# Substitutions in a minibinder against adenosylcobinamide kinase

Target sequence: MILLIGGAFQGKTALALEKLNGSPTWILGEETAWQGEGQIVSHLERFIRREMEAGRDPKEEVKALLERSDPRVVIADEIGCGLVPIDPFERAWREETGRILCALAREAEAVVRVHCGFPQAIKGEWR

Starting binder sequence: MTEVERRLIKASTAFHLYGLMTLKEYAAELRKLAKESKDPRLKRNLLDAAEYYGAGNSGPSPD

Modelled complex:
Amino acid sequence: MILLIGGAFQGKTALALEKLNGSPTWILGEETAWQGEGQIVSHLERFIRREMEAGRDPKEEVKALLERSDPRVVIADEIGCGLVPIDPFERAWREETGRILCALAREAEAVVRVHCGFPQAIKGEWR
Amino acid sequence: MTEVERRLIKASTAFHLYGLMTLKEYAAELRKLAKESKDPRLKRNLLDAAEYYGAGNSGPSPD
């Protein structure tokens, strides 16, 4: 599993599709759907938020998501940098997302931060 | 790695990870880097990102 991270609108999904070389790919998490099979799990930070809003444990829900989808690539926006939000839920969401991404980064074959489509390898190499 | 790519990583990190730039400053830097880029694909990506952030968007991307 490869973890793609970076700020919003950095072209992470386009990079993932390119690296999978045009193979038929289901992208989970486009338009908030995280159901079924998929080689790419997109917007993991939004999935985490949605599970927290529903009162579920986001760590367990992410584990279940990745177990059932078995993706080749997981994509998340890096949230929680810069200004600390005043709203307690927003703070909790940032903290949970950061902890979950750290845990995934330990297990990932590679971690890549994407900057306007340009990949920066943080851990390992993709391929 | 080109000099444009190095400067992009610095600006992106300063904005997204450290909050050291405003949206307007980041968008301006992205446009400057786009003018200097010799890579048509990177140039397009830089201009698209500059438009996104120049419009005041800072939240999670729809991509």

The target was adenosylcobinamide kinase/adenosylcobinamide-phosphate guanylyltransferase from Oscillospiraceae. Helix 1 of the 63-residue binder lay against the target's H115, C116, F118 and Q120. Helix 3 met the target's C116 and the loop bearing A8, F9 and Q10, and the binder's tail reached toward target H43, R46 and D77.

All structures, and all verdicts on binding, came from computation rather than measurement. Each trial was built on the incumbent, the best design so far, and compared with it. Substituted positions are always the binder's.

Trial 1. With L to W at position 30 and D to N at position 63, binding was predicted to weaken greatly. L30, in helix 2, had grazed target C116, while D63, at the end of the tail, had hydrogen-bonded through its backbone to target T13 and H43. The variant could not be placed reliably on the target. The bulky tryptophan may have crowded the area near target C116, but neither substitution was tested alone. Both were dropped.

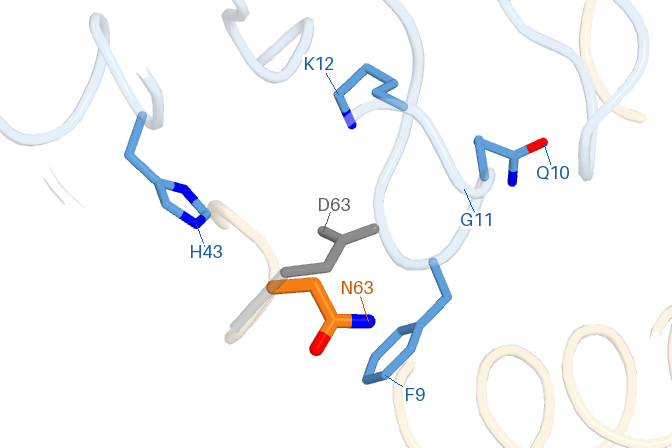
D to N at position 63 near target F9, Q10, K12 and H43, with the old side chain gray, the new one orange and target residues blue. Only one of the repeated predictions is pictured each time, with dashes for its possible hydrogen bonds; the description keeps to bonds found in a majority of the models.

Trial 2. For L to P at position 8 with P to L at position 60, affinity was estimated to be far below the incumbent's. L8 had rested against target H115 and C116, and P60 had lightly met target A8, E45, R46, D77 and W93. No dependable arrangement of the complex emerged. Proline lacks the backbone NH that a helix uses for hydrogen bonding, so distortion of helix 1 was a plausible cause. The starting design stayed.

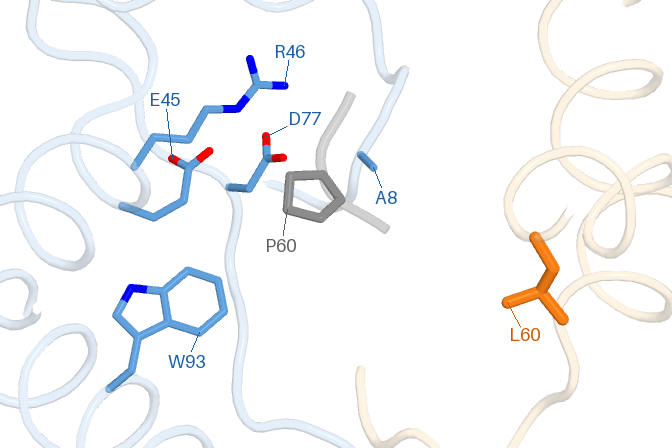
P to L at position 60, with the variant laid onto the earlier pose, near target A8, E45, R46, D77 and W93.

Trial 3. This trial looked at S to A at position 37 and L to I at position 46, and the predicted call was little change in binding. Loop position 37 had no steady target contact with either residue. In helix 3, L46 had packed against target C116, which the beta-branched isoleucine only brushed. Elsewhere, binder L17 gained packing with target R113, and binder D63 lost its backbone bond to target H43. Close contact from position 46 seemed dispensable, but the variant was not kept.

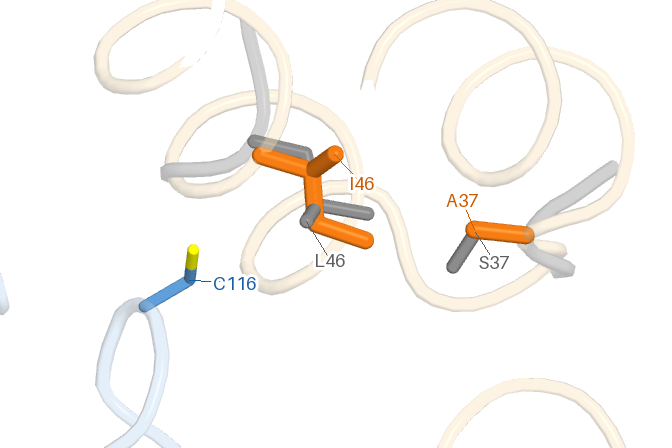
L to I at position 46 and S to A at position 37, shown with target C116.

Trial 4. In the predictions, E to Q at position 5 with L to Y at position 17 appeared neutral. Q5 lay against target F118 as E5 had. L17 had packed against target C81, and tyrosine kept that contact while adding packing and hydrogen bonds with target E78 and R113. In the binder's tail, however, S61 lost packing with target A8 and a backbone bond to target D77, and D63 lost its bond to target H43. Gains and losses may have cancelled, and the incumbent remained.

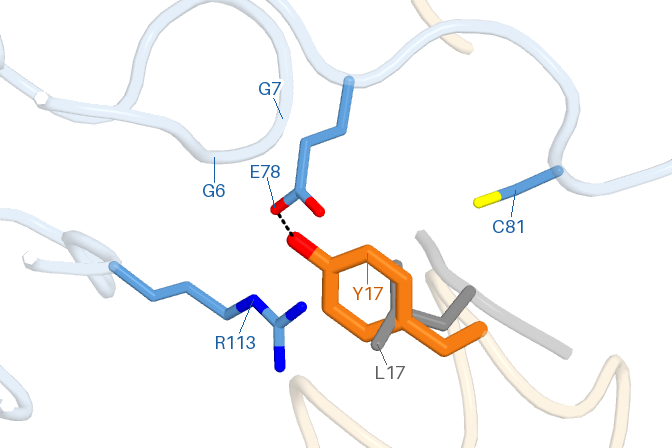
L to Y at position 17 among target G6, G7, E78, C81 and R113.

Trial 5. When A to N at position 49 and P to S at position 60 were applied, binding was expected to strengthen greatly. A49, in helix 3, had scarcely reached target F9 and C116. Asparagine hydrogen-bonded to the target's F9 backbone and to Q10, and packed against its C116. A short amide that both donates and accepts hydrogen bonds seemed well suited to this loop. S60 traded proline's faint contacts for a light touch on target I79. Binder L30 also settled against target C116, while H16 lost its bond to target Q10 and S61 lost contacts with target A8 and R46. The contacts pointed toward N49, though the pair was not separated here. This variant became the incumbent.

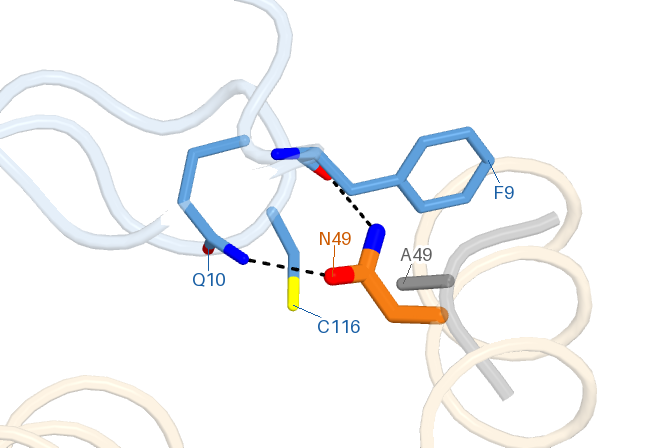
A to N at position 49 beside target F9, Q10 and C116.

Trial 6. The variant with S to H at position 12 and N to K at position 45 had an estimated affinity far lower than the incumbent's. S12 had packed against and hydrogen-bonded to target H115, and N45 had packed against target C116 and bonded to its backbone. The variant had no trustworthy placement. Both substitutions put larger side chains where compact polar ones had fitted closely, so either could have disrupted the interface. Neither was retained.

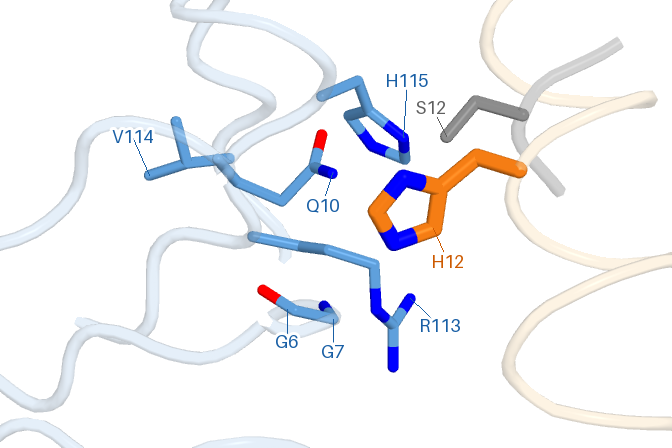
S to H at position 12 near target G7, Q10, R113 and H115.

Trial 7. Next came E to I at position 5 and D to E at position 63, for which the predicted call was reduced binding. I5 still lay against target F118, but binder M1 no longer did. D63 had no steady contact in this incumbent, and the longer glutamate only skimmed target R46. Poorer coverage of target F118 may have explained the decline. The variant was set aside.

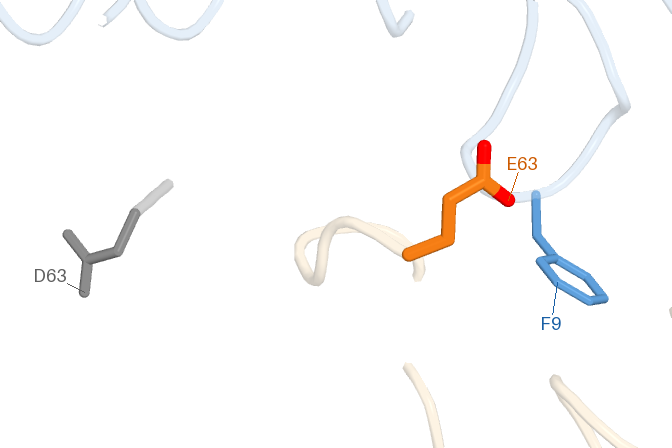
D to E at position 63, with the old binder laid onto the new pose and target F9 drawn.

Trial 8. As modelled, N to E at position 49 with Y to I at position 52 appeared to compromise binding severely. N49 had bonded to the target's F9 backbone and Q10, and Y52 had leaned on target F9. The variant's position on the target was too uncertain to assign contacts. A charged glutamate cannot donate a hydrogen bond as an amide does, and isoleucine lacks tyrosine's broad ring, so both may have loosened the hold on this loop. The incumbent stood.

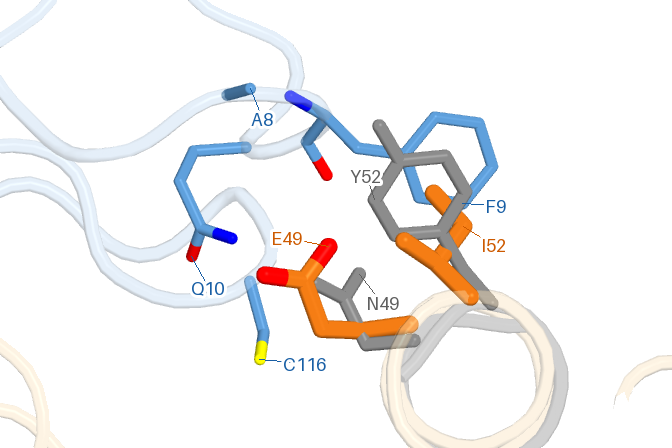
N to E at position 49 and Y to I at position 52, laid onto the earlier pose, with target A8, F9, Q10 and C116.

Trial 9. With N to H at position 49 and S to W at position 60, binding was predicted to weaken sharply. Histidine kept the bond to the target's F9 backbone and the packing with its C116, but not the bond to its Q10. W60 grazed target A8 instead of I79. Binder N45 also lost packing with target C116, and Y53 lost its bond to the target's A8 backbone. Either larger residue might have nudged helix 3 out of place, and both were discarded.

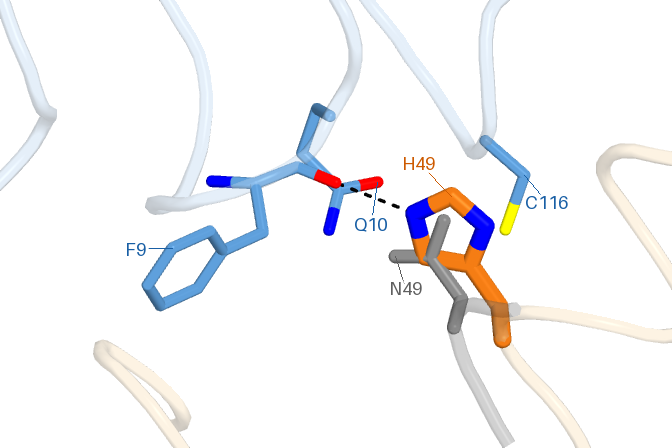
N to H at position 49 beside target F9, Q10 and C116.

Trial 10. For M to I at position 1 with Y to M at position 52, estimated affinity fell far below the incumbent's. I1 still met target F118, and M52 still met target F9. Yet binder N49 and Y53 lost their bonds to the target backbone at F9 and A8, respectively. The rigid ring of Y52 may have held these neighbours in register better than a flexible methionine could, although position 1 was not ruled out. The variant was dropped.

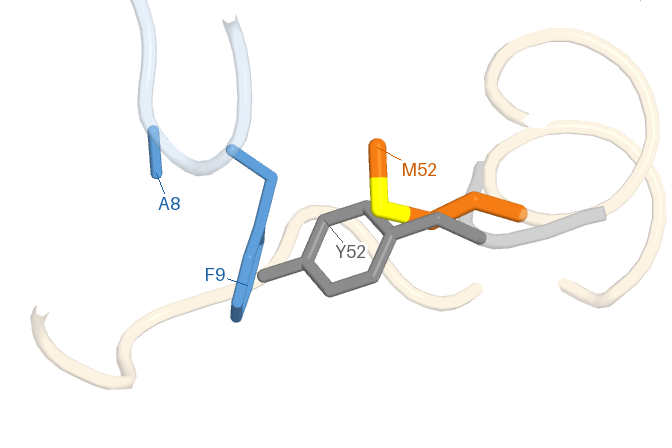
Y to M at position 52 next to target A8 and F9.

Trial 11. This trial looked at L to M at position 8 and L to Y at position 46, and the predicted call was greatly reduced binding. M8 kept contact with target H115 and C116 and added F118, while Y46 still packed against target C116. However, binder I9 lost its packing with target Q120, as did L30 with target C116. The longer side chains may have displaced their neighbours. The incumbent was unchanged.

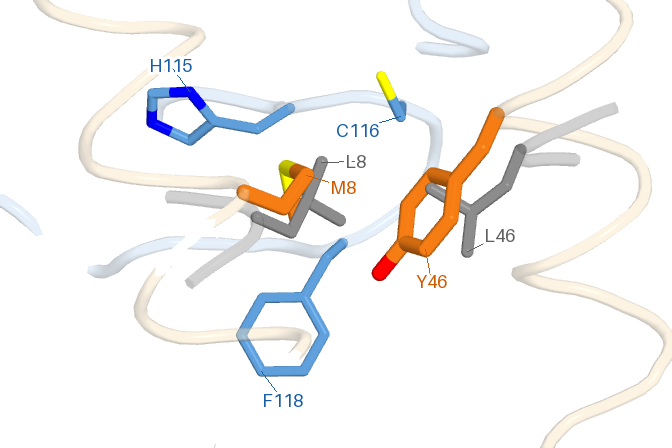
L to M at position 8 and L to Y at position 46, with target H115, C116 and F118.

Trial 12. In the predictions, A to L at position 11 with R to K at position 41 appeared roughly neutral. Position 11, in helix 1, made no steady target contact before or after. R41, in helix 3, had formed a salt bridge with target E18, which lysine hardly reached, and binder L30 lost packing with target C116. The salt bridge therefore seemed to contribute little. Neither substitution was carried forward.

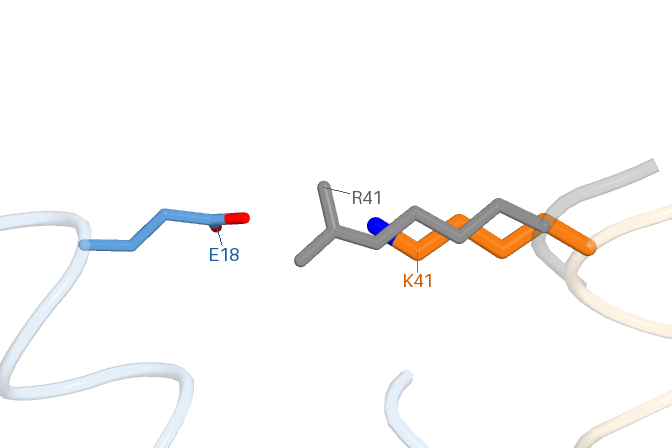
R to K at position 41 with target E18.

Trial 13. When T to N at position 13 and N to A at position 49 were applied, binding was expected to weaken. T13 had brushed target H115, and N13 brushed target R113 as well. Restoring alanine at 49 removed the bonds to the target's F9 backbone and Q10, leaving only faint contacts, and binder L30 lost packing with target C116. The missing amide was the likelier cause. The incumbent stayed.

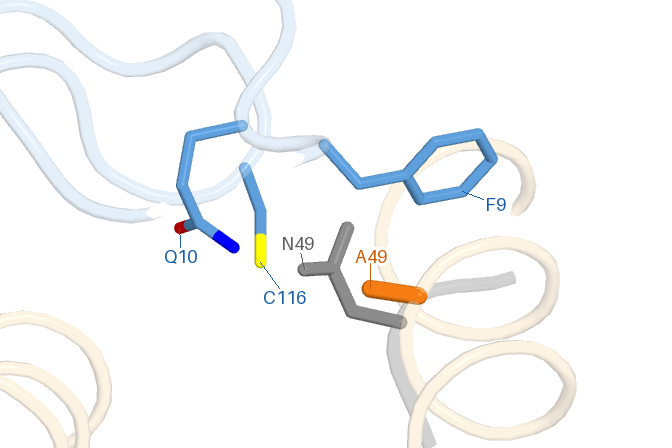
N to A at position 49 beside target F9, Q10 and C116.

Trial 14. The variant with R to K at position 7 and N to A at position 49 had an estimated affinity far lower than the incumbent's. Neither residue at position 7, in helix 1, held a steady target contact, while A49 again gave up the bonds to target F9 and Q10. A repeated decline with a different partner strengthened the case for N49, although the contacts did not explain why this one was larger. The variant was not kept.

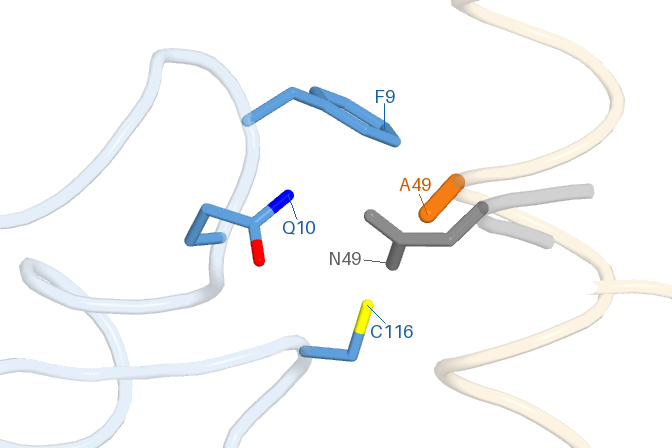
N to A at position 49, with target F9, Q10 and C116 drawn.

Trial 15. Next came N to L at position 49 and S to W at position 60, and the predicted call was reduced binding. Leucine, close to asparagine in size but nonpolar, kept the packing with target C116 and lost the bonds to target F9 and Q10. W60 made only glancing contacts with target A8, E45, D77, I79, W93 and R94. Binder Y53 lost its bond to the target's A8 backbone, as in trial 9, which also carried W60. Filling space apparently did not replace hydrogen bonding, and the incumbent remained.

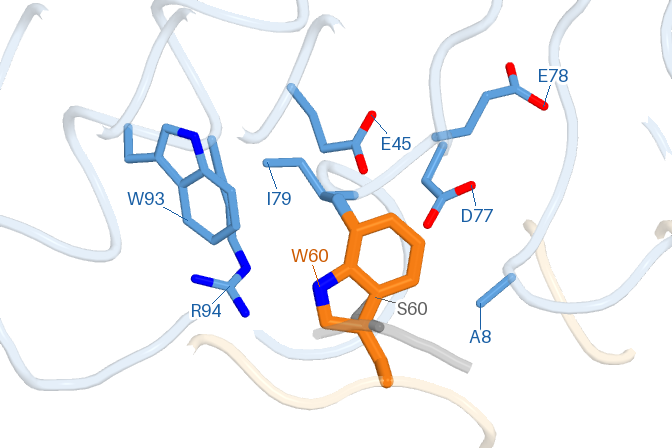
S to W at position 60 among target A8, E45, D77, I79, W93 and R94.

Trial 16. As modelled, L to I at position 46 with G to R at position 59 appeared to boost binding. I46 only brushed target C116, where leucine had packed, and binder L30 lost its packing there too. G59, in the tail, had shared a backbone hydrogen bond with target A8, whereas arginine lightly touched target A8 and C81. These contacts did not explain the gain. I46 had been part of a neutral pair in trial 3, which hinted at R59, but that was on a different background. Both substitutions were kept.

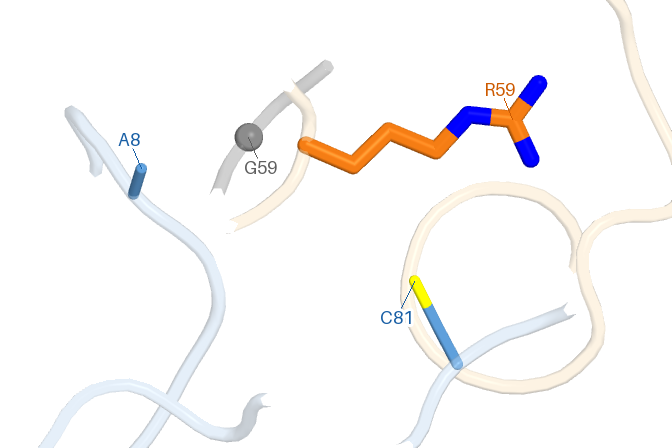
G to R at position 59 near target A8 and C81.

The trial 16 variant was the best overall, with predicted binding far better than the start's. It carried L to I at position 46, A to N at position 49, G to R at position 59 and P to S at position 60.

Final binder sequence: MTEVERRLIKASTAFHLYGLMTLKEYAAELRKLAKESKDPRLKRNILDNAEYYGAGNSRSSPD

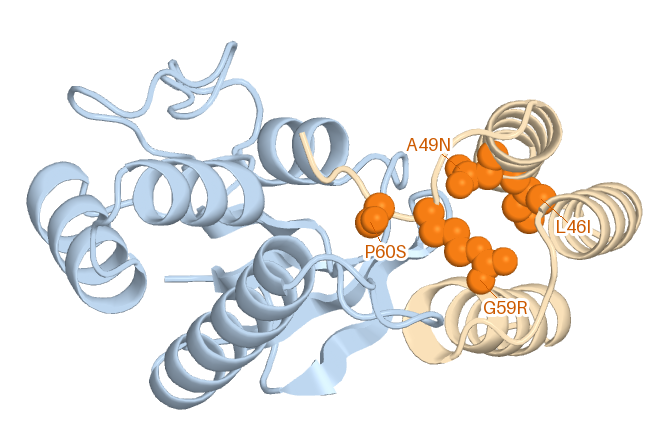
The whole final complex, with the target pale blue, the binder pale orange and side chains that differ from the start as orange spheres.

The predictions favored a binder that held both the target's A8 to Q10 loop and its H115 to Q120 stretch. The best-supported choice was asparagine at binder position 49, bonding to the loop while resting on target C116. Every variant replacing it with A, E, H or L fared worse, though always alongside another substitution. Nearby, the favored designs had an aromatic Y52 against target F9, with Y53 and N45 bonding to the target backbone at A8 and C116. At the binder's N-terminal end, they kept nonpolar L8 and I9 and a small, polar S12 against target H115, with M1 and E5 covering target F118.

The predictions also favored R59 and S60 in the tail, neither tested alone, and tolerated isoleucine at 46 and loss of the R41 salt bridge. They disfavored variants with proline in helix 1, a nonaromatic residue at 52, or larger side chains at 12, 30, 45, 46 or 60.